# An antibody Fv against a bacterial nucleoid-associated protein

Our target was the bacterial nucleoid-associated protein DD979_10360: MKGGLGNMMKQAQKMQQEMQKVQEDIARMEVTGESGGGLVKVVMNGQHELRRVEIDDSLMGDDKDMLEDLVAAAVNDAAHRVDKESKERMAGVTAGLNLPGGLKMPF

The starting Fv, numbered sequentially along each chain, was: VH: EVQLVQSGAEVKKPGESLKISCKGSGYDFTDYDIGWVRQMPGKGLEWMGIIVPYPSIIRYSPSFQGQVTISADKSITTAYLQWSSLKASDTAMYYCARISSRADDSDQYWGQGTLVTVSS VL: DIVMTQTPLSSPVTLGQPASISCRSSQSLQQSDGNIYLSWLQQRPGQPPRLLIYKASNRFSGVPDRFSGSGAGTDFTLKISRVEAEDVGVYYCMQFFLFLATFGGGTKVEIK

A model of the two together, with the target as the first chain:
Amino acid sequence: MKGGLGNMMKQAQKMQQEMQKVQEDIARMEVTGESGGGLVKVVMNGQHELRRVEIDDSLMGDDKDMLEDLVAAAVNDAAHRVDKESKERMAGVTAGLNLPGGLKMPF
Amino acid sequence: EVQLVQSGAEVKKPGESLKISCKGSGYDFTDYDIGWVRQMPGKGLEWMGIIVPYPSIIRYSPSFQGQVTISADKSITTAYLQWSSLKASDTAMYYCARISSRADDSDQYWGQGTLVTVSS
Amino acid sequence: DIVMTQTPLSSPVTLGQPASISCRSSQSLQQSDGNIYLSWLQQRPGQPPRLLIYKASNRFSGVPDRFSGSGAGTDFTLKISRVEAEDVGVYYCMQFFLFLATFGGGTKVEIK
């Protein structure tokens, strides 16, 4: 029937629009990465841009290698969390749509 | 459920090498650190060191620097503690513990322990 | 170098009576975020340690309400309001700073 195919095309178009909206929201979101029990905190957005680095005063001593390691760990923690959150938000979009006939999105 | 499962008890002679393991499950292995703790017979707990599995940052307690090697293989969610040459004074129970690097997460889980006995 | 000193070393207690364990740090455990990252661990005979109290006063999931923690700065206390047979073991305070944990010497709780 024509109505079945037409509904599927409209649902696919709506899903595309929702995905674009979610991608824009992801780009604006911010996460906080941490290391050293929170002694280093990094704010990163969904485009993987660092917005802020906060270093506890206790790290402003003589152990430069420790500080460098902690900054790297906090940045990587933030990047990992951006990736996880992005995947979860995109998965929520595809899970919220019922495609007729068991069709699956190519991604 | 979060679990840390350690390798079985070991009986060794001085001078032999040893590598014991701690396998994490029930969580994202790269989100948490793994610490190693020694408990000599009848004694308290001693911090040996820690690994941040991603990007693989390792820090040792000063007393254990150069005495052991800590490592991890995140592809099989496993941390390791290794000796190149065991001493009789290495006879102890060894625990791994999952510790958060985040201030907003206070969860802490311990492995069952690995008894290492080093005797002639 | 933070030193954690526990007292008493041994606490024999009659079943159903309270127990009180002290932990003193060589320097303040207050963090800049206002939190105190001090934990209490329980090690029953033949078992690994387990977390009882975190951030000085919060019970970990599944820990009975007869356990309570208190303190600030350098002085901390773990209390067991009514000791039960399953509470026998060694109790440790623990702090974590810059990838290093420091443990108290332990307090053995036993039934007399």

Every structure and binding outcome here was computed, and none was tested by experiment.

## Light CDR1, heavy CDR2 and heavy CDR3

We began with light S32R, at a serine that hydrogen-bonded to target D56. The variant was predicted to bind about as tightly as its parent, the best design so far, and was not kept. The arginine could not be placed reliably, so nothing showed that it paired with the nearby acid.

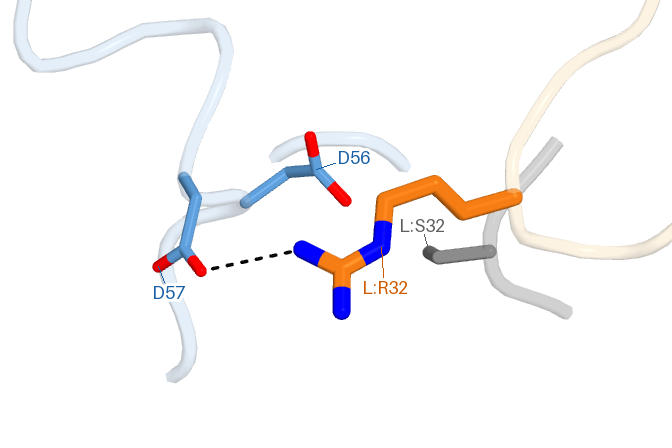
Light S32R is shown with target D56 and D57, with the old side chain gray, the new one orange and target residues blue. Each close-up shows one of several predicted models, with close polar atoms joined by dashes; the description keeps to bonds found in a majority of the models.

Round 2 tried heavy R59Y. This arginine formed a salt bridge with target D69, hydrogen-bonded to the backbone of target D65 and lay against target M66. Predicted binding weakened, and the parent stayed. The tyrosine's position was uncertain, but a neutral ring could not supply the salt bridge, which probably contributed.

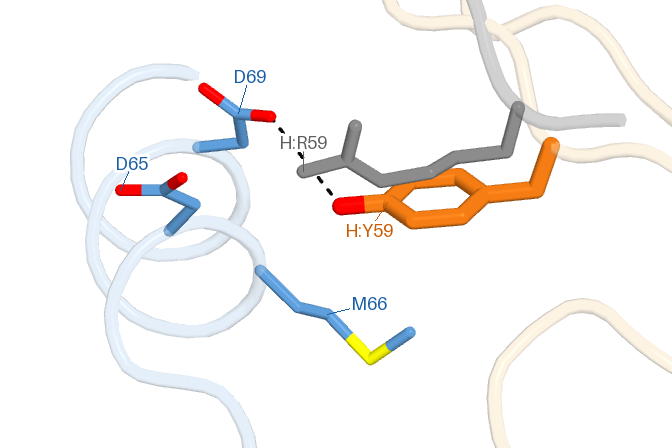
Heavy R59Y is shown with target D65, M66 and D69.

In round 3 came heavy S101A, where the binder's backbone hydrogen-bonded to that of target G37 and G38. Predicted binding hardly moved, so the serine remained. Alanine preserved those bonds and rested against target S35, while heavy D31 gained a salt bridge to target R81. Because the bonds ran through the backbone, either small side chain apparently served.

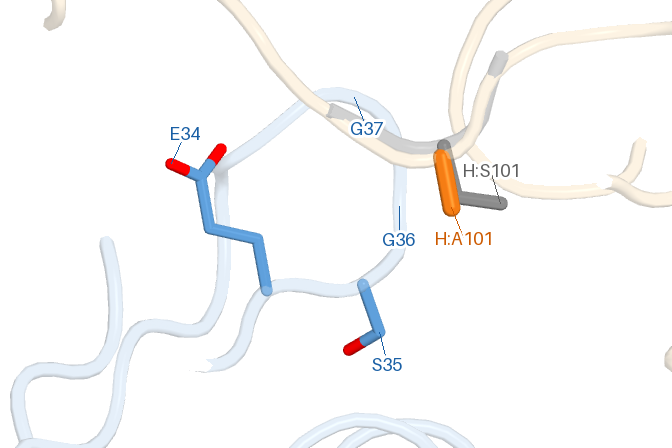
Heavy S101A appears beside target E34, S35, G36 and G37.

## Heavy CDR1 and the helix bearing target H80 and K84

Round 4 made heavy D28N, at an aspartate that formed a salt bridge with target K84. This variant was predicted to bind more weakly and was dropped. The model left the asparagine's placement unclear. Since the two side chains are nearly the same size, the lost charge was the likely cause.

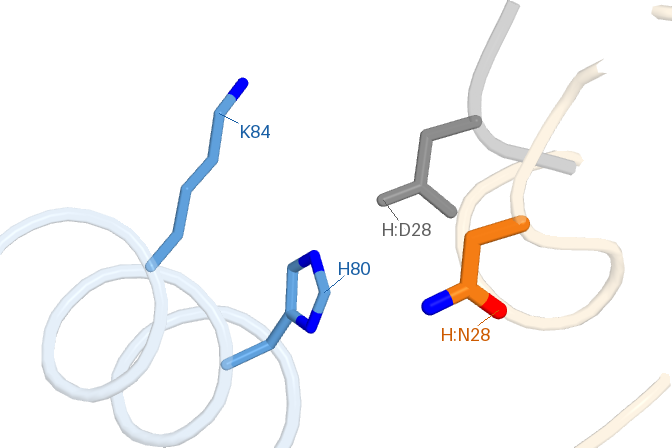
Heavy D28N is shown with target H80 and K84.

Two residues along, round 5 tried heavy T30L, where the threonine only grazed target H80. The design was predicted to bind more tightly and became the parent. Leucine packed against that histidine, as heavy D28 now did too, and heavy D31 gained a salt bridge to target R81. The longer, nonpolar side chain probably covered a part of the ring that threonine could scarcely reach.

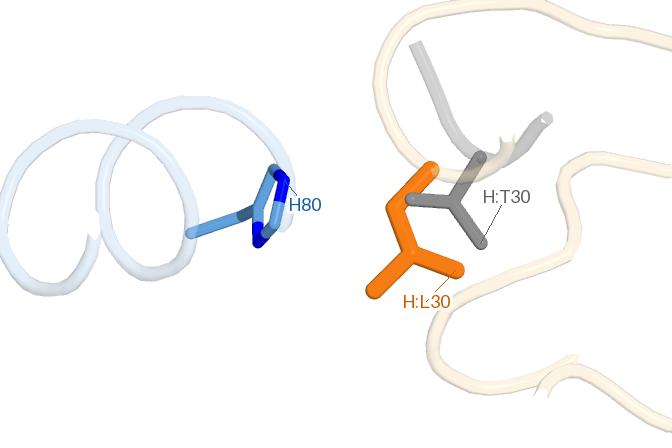
Heavy T30L appears beside target H80.

Round 6 repeated heavy D28N on this parent, whose aspartate packed against and hydrogen-bonded to target H80 as well as pairing with target K84. Again the prediction was weaker binding, and the aspartate stayed. The asparagine still had no dependable position. The charge seemed to matter with either neighbor at heavy position 30.

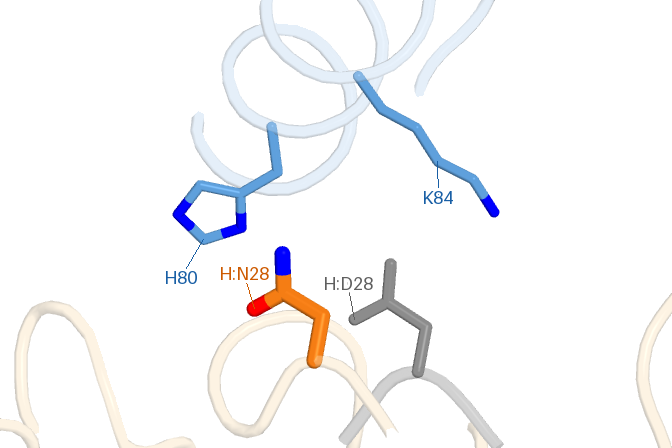
Heavy D28N is drawn again with target H80 and K84.

## Light CDR1 and heavy CDR2

In round 7 we crossed chains to light Y37M, at a tyrosine that just brushed target G37 and L39. Predicted binding was essentially unchanged, and the parent stood. Methionine made no lasting contact with the target. New interactions appeared elsewhere, including a salt bridge from light D33 to target K41, but they brought no evident benefit.

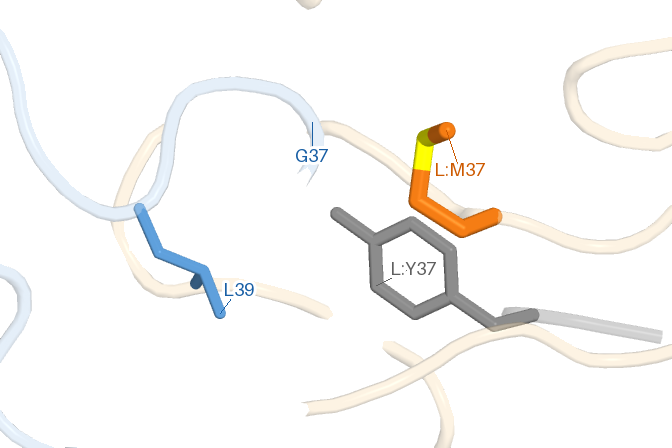
Light Y37M is shown with target G37 and L39.

Round 8 brought heavy I57N. The isoleucine lay along a target helix, against D69, A72 and A73. The variant was predicted to bind far more weakly and was set aside. Although the asparagine could not be placed with confidence, the chemistry suggested a reason: alanine methyl groups suit a hydrophobic partner and offer an amide no hydrogen bonds.

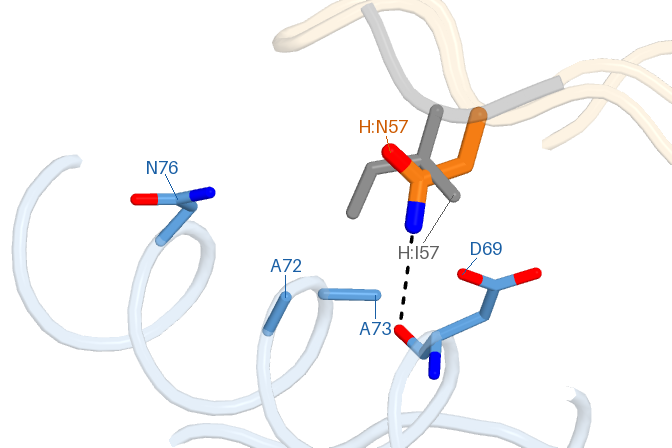
Heavy I57N appears with target D69, A72, A73 and N76.

In the same loop, round 9 made heavy P55T, replacing a proline that rested on target N76. Modeled binding was weaker, so the proline stayed. Threonine still met that asparagine, heavy D31 gained a hydrogen bond to target H80, and light F99 reached target D69. These contacts did not explain the loss; perhaps proline's rigidity had helped shape the loop.

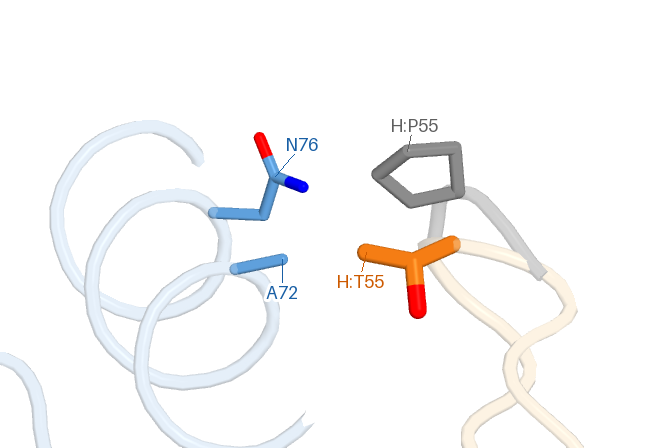
Heavy P55T is shown with target A72 and N76.

Round 10 tried light Y37F, returning to the tyrosine that skimmed target G37 and L39. Tighter binding was predicted, and this change joined heavy T30L in the parent. Phenylalanine packed against target G37, and light F99 gained contact with target D69. Glycine leaves its backbone exposed, and a flat ring without the hydroxyl may have settled there better than either tyrosine or flexible methionine.

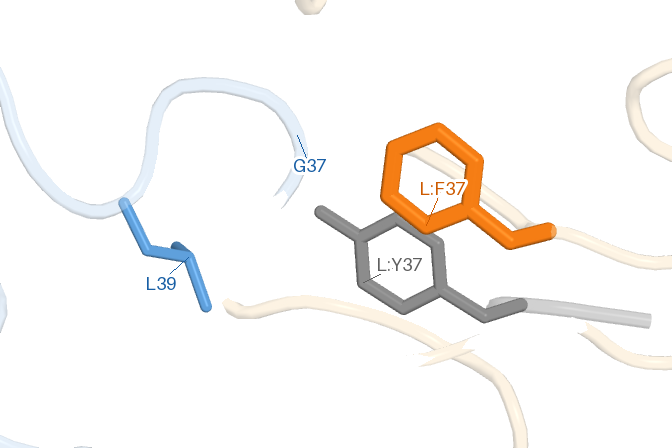
Light Y37F appears beside target G37 and L39.

## Heavy CDR3 and the strand around target E34

Round 11 made heavy A103F, at an alanine whose backbone hydrogen-bonded to target E34. The design was predicted to bind much more weakly and went no further. Phenylalanine made only glancing contact with target E34, G37 and G38, and the hydrogen bond was gone. So were the backbone bond from heavy S101 to target G38 and the salt bridge from heavy D31 to target R81. The bulky ring probably kept the loop from lying close.

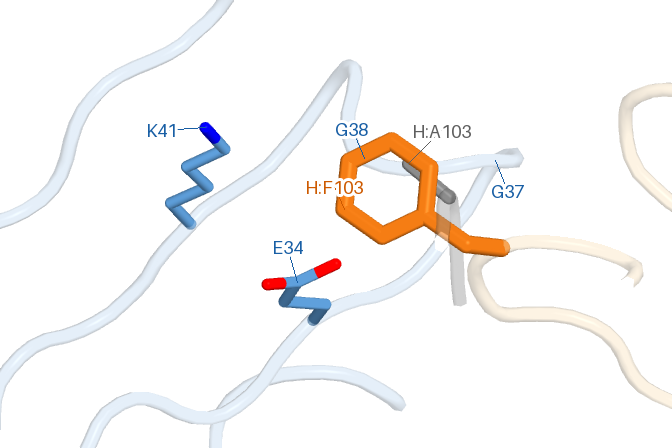
Heavy A103F is shown with target E34, G37, G38 and K41.

Next door, round 12 tried heavy R102K. On the target, this arginine formed salt bridges with E34 and D77, hydrogen-bonded to the T32 backbone, and lay against E34 and the like-charged R81. The prediction was little difference in binding, and arginine was retained. Lysine kept the packing and the bridge to target D77, but lost the other bridge and the hydrogen bond. Elsewhere, heavy D31 and S101 lost the same links as in round 11, while light Q31 met target L39. A long, positive side chain may have been enough here.

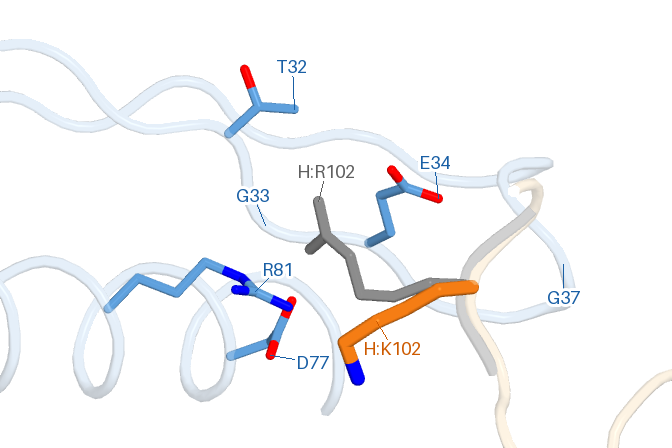
Heavy R102K appears among target T32, G33, E34, G37, D77 and R81.

## Heavy CDR1 and CDR2 along the target's helical face

Round 13 made heavy D28E, lengthening the acid that engaged target H80 and K84. It was predicted to bind more weakly, and the parent stood. Glutamate lay against target K84 without the salt bridge or the contacts to target H80, and heavy D31 lost its bridge to target R81. So charge alone seemed insufficient: the carboxylate also needed the reach that aspartate gave it.

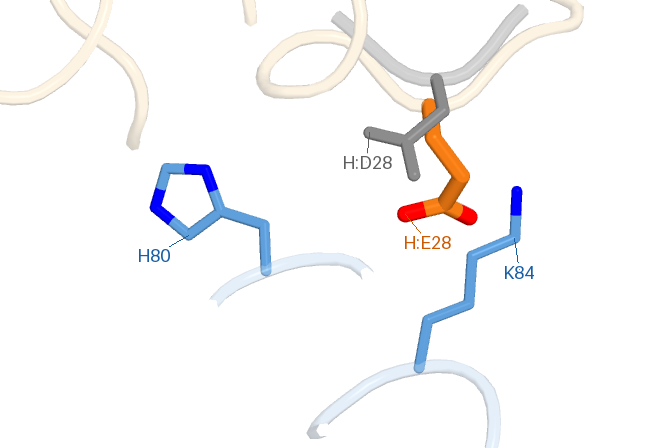
Heavy D28E is shown with target H80 and K84.

In round 14, heavy I57Q replaced the isoleucine lying on target D69, A72 and A73. Predicted binding fell sharply, and the change was discarded. Glutamine hydrogen-bonded to the backbone of target D69 but gave up the packing. Heavy D31 and S101 also gained hydrogen bonds, while heavy D28 and Y54 no longer packed against target H80 and N76, respectively. Taken with the asparagine result, this suggested that polar bonds were a poor trade for hydrophobic cover.

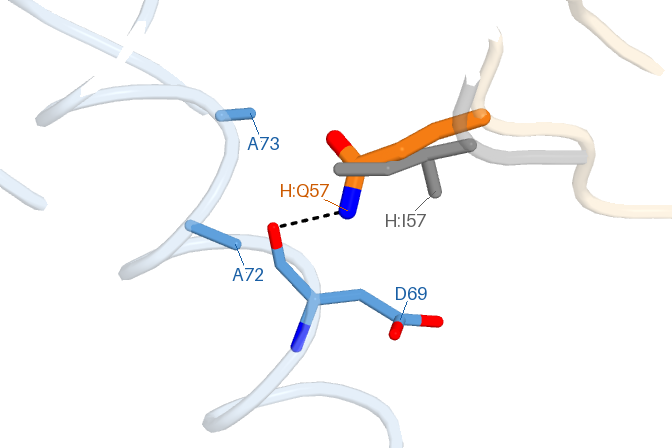
Heavy I57Q appears beside target D69, A72 and A73.

Round 15 tried heavy D28K, again at the aspartate that met target H80 and K84. This variant was expected to bind far more weakly and was not kept. The lysine's position was unresolved, but a positive charge near target K84 plausibly turned attraction into repulsion, costing more than asparagine or glutamate had.

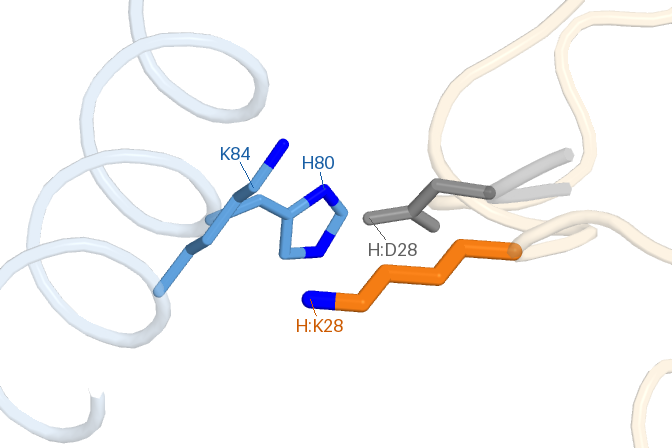
Heavy D28K is shown with target H80 and K84.

## Light CDR3 and the target's hydrophobic patch

Round 16 made light L98P, at a leucine that touched target L59, M66 and L70. The design was predicted to bind more tightly and became the parent. Proline packed against target G36, L39 and L70. Its neighbor, light F97, moved from target L39 to L59 and M66, and light Q31 picked up target L39. Proline may have favored a loop shape that shared this patch better among the binder's side chains.

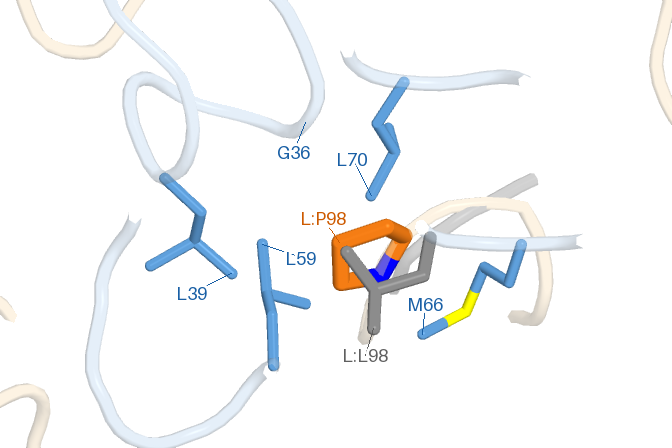
Light L98P appears with target G36, L39, L59, M66 and L70.

## The whole interface

The best design carried heavy T30L and light Y37F/L98P: VH: EVQLVQSGAEVKKPGESLKISCKGSGYDFLDYDIGWVRQMPGKGLEWMGIIVPYPSIIRYSPSFQGQVTISADKSITTAYLQWSSLKASDTAMYYCARISSRADDSDQYWGQGTLVTVSS VL: DIVMTQTPLSSPVTLGQPASISCRSSQSLQQSDGNIFLSWLQQRPGQPPRLLIYKASNRFSGVPDRFSGSGAGTDFTLKISRVEAEDVGVYYCMQFFPFLATFGGGTKVEIK

It was predicted to bind far more tightly than the start, although confidence in its modeled interface was only moderate.

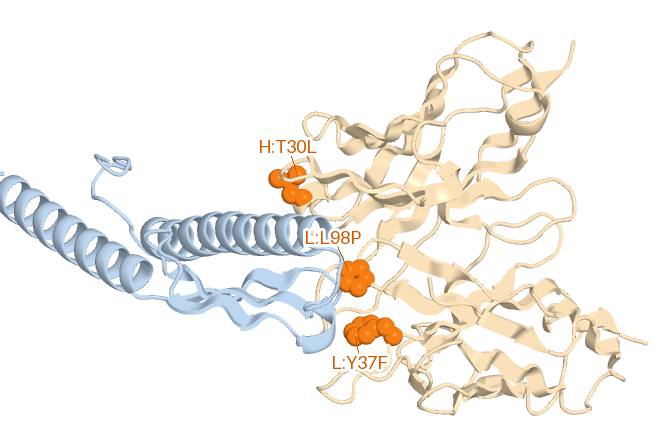
The final complex is shown with the target pale blue, the binder pale orange and the side chains that differ from the start as orange spheres.

So what did this target want? Along its helical face, the predictions favored hydrophobic heavy I57 over target A72 and A73, proline at heavy 55 against target N76, and leucine at heavy 30 against target H80. Well-placed charges flanked that packing: aspartate at heavy 28 for target K84, and arginine at heavy 59 for target D69.

Near target E34 and the adjoining glycines, they favored close backbone contact, with serine or alanine at heavy 101, a small alanine at heavy 103, and arginine or lysine between them. On the light chain, they preferred phenylalanine at 37 against target G37, and proline at 98 between F97 and F99, covering target L39, L59, M66 and L70.

The predictions argued against amides at heavy 57, a bulky ring at heavy 103, tyrosine at heavy 59, threonine at heavy 55, and neutralizing, lengthening or reversing the acid at heavy 28. Extra polar contacts alone did not ensure tighter predicted binding, and every change carried forward fitted a nonpolar side chain against the target.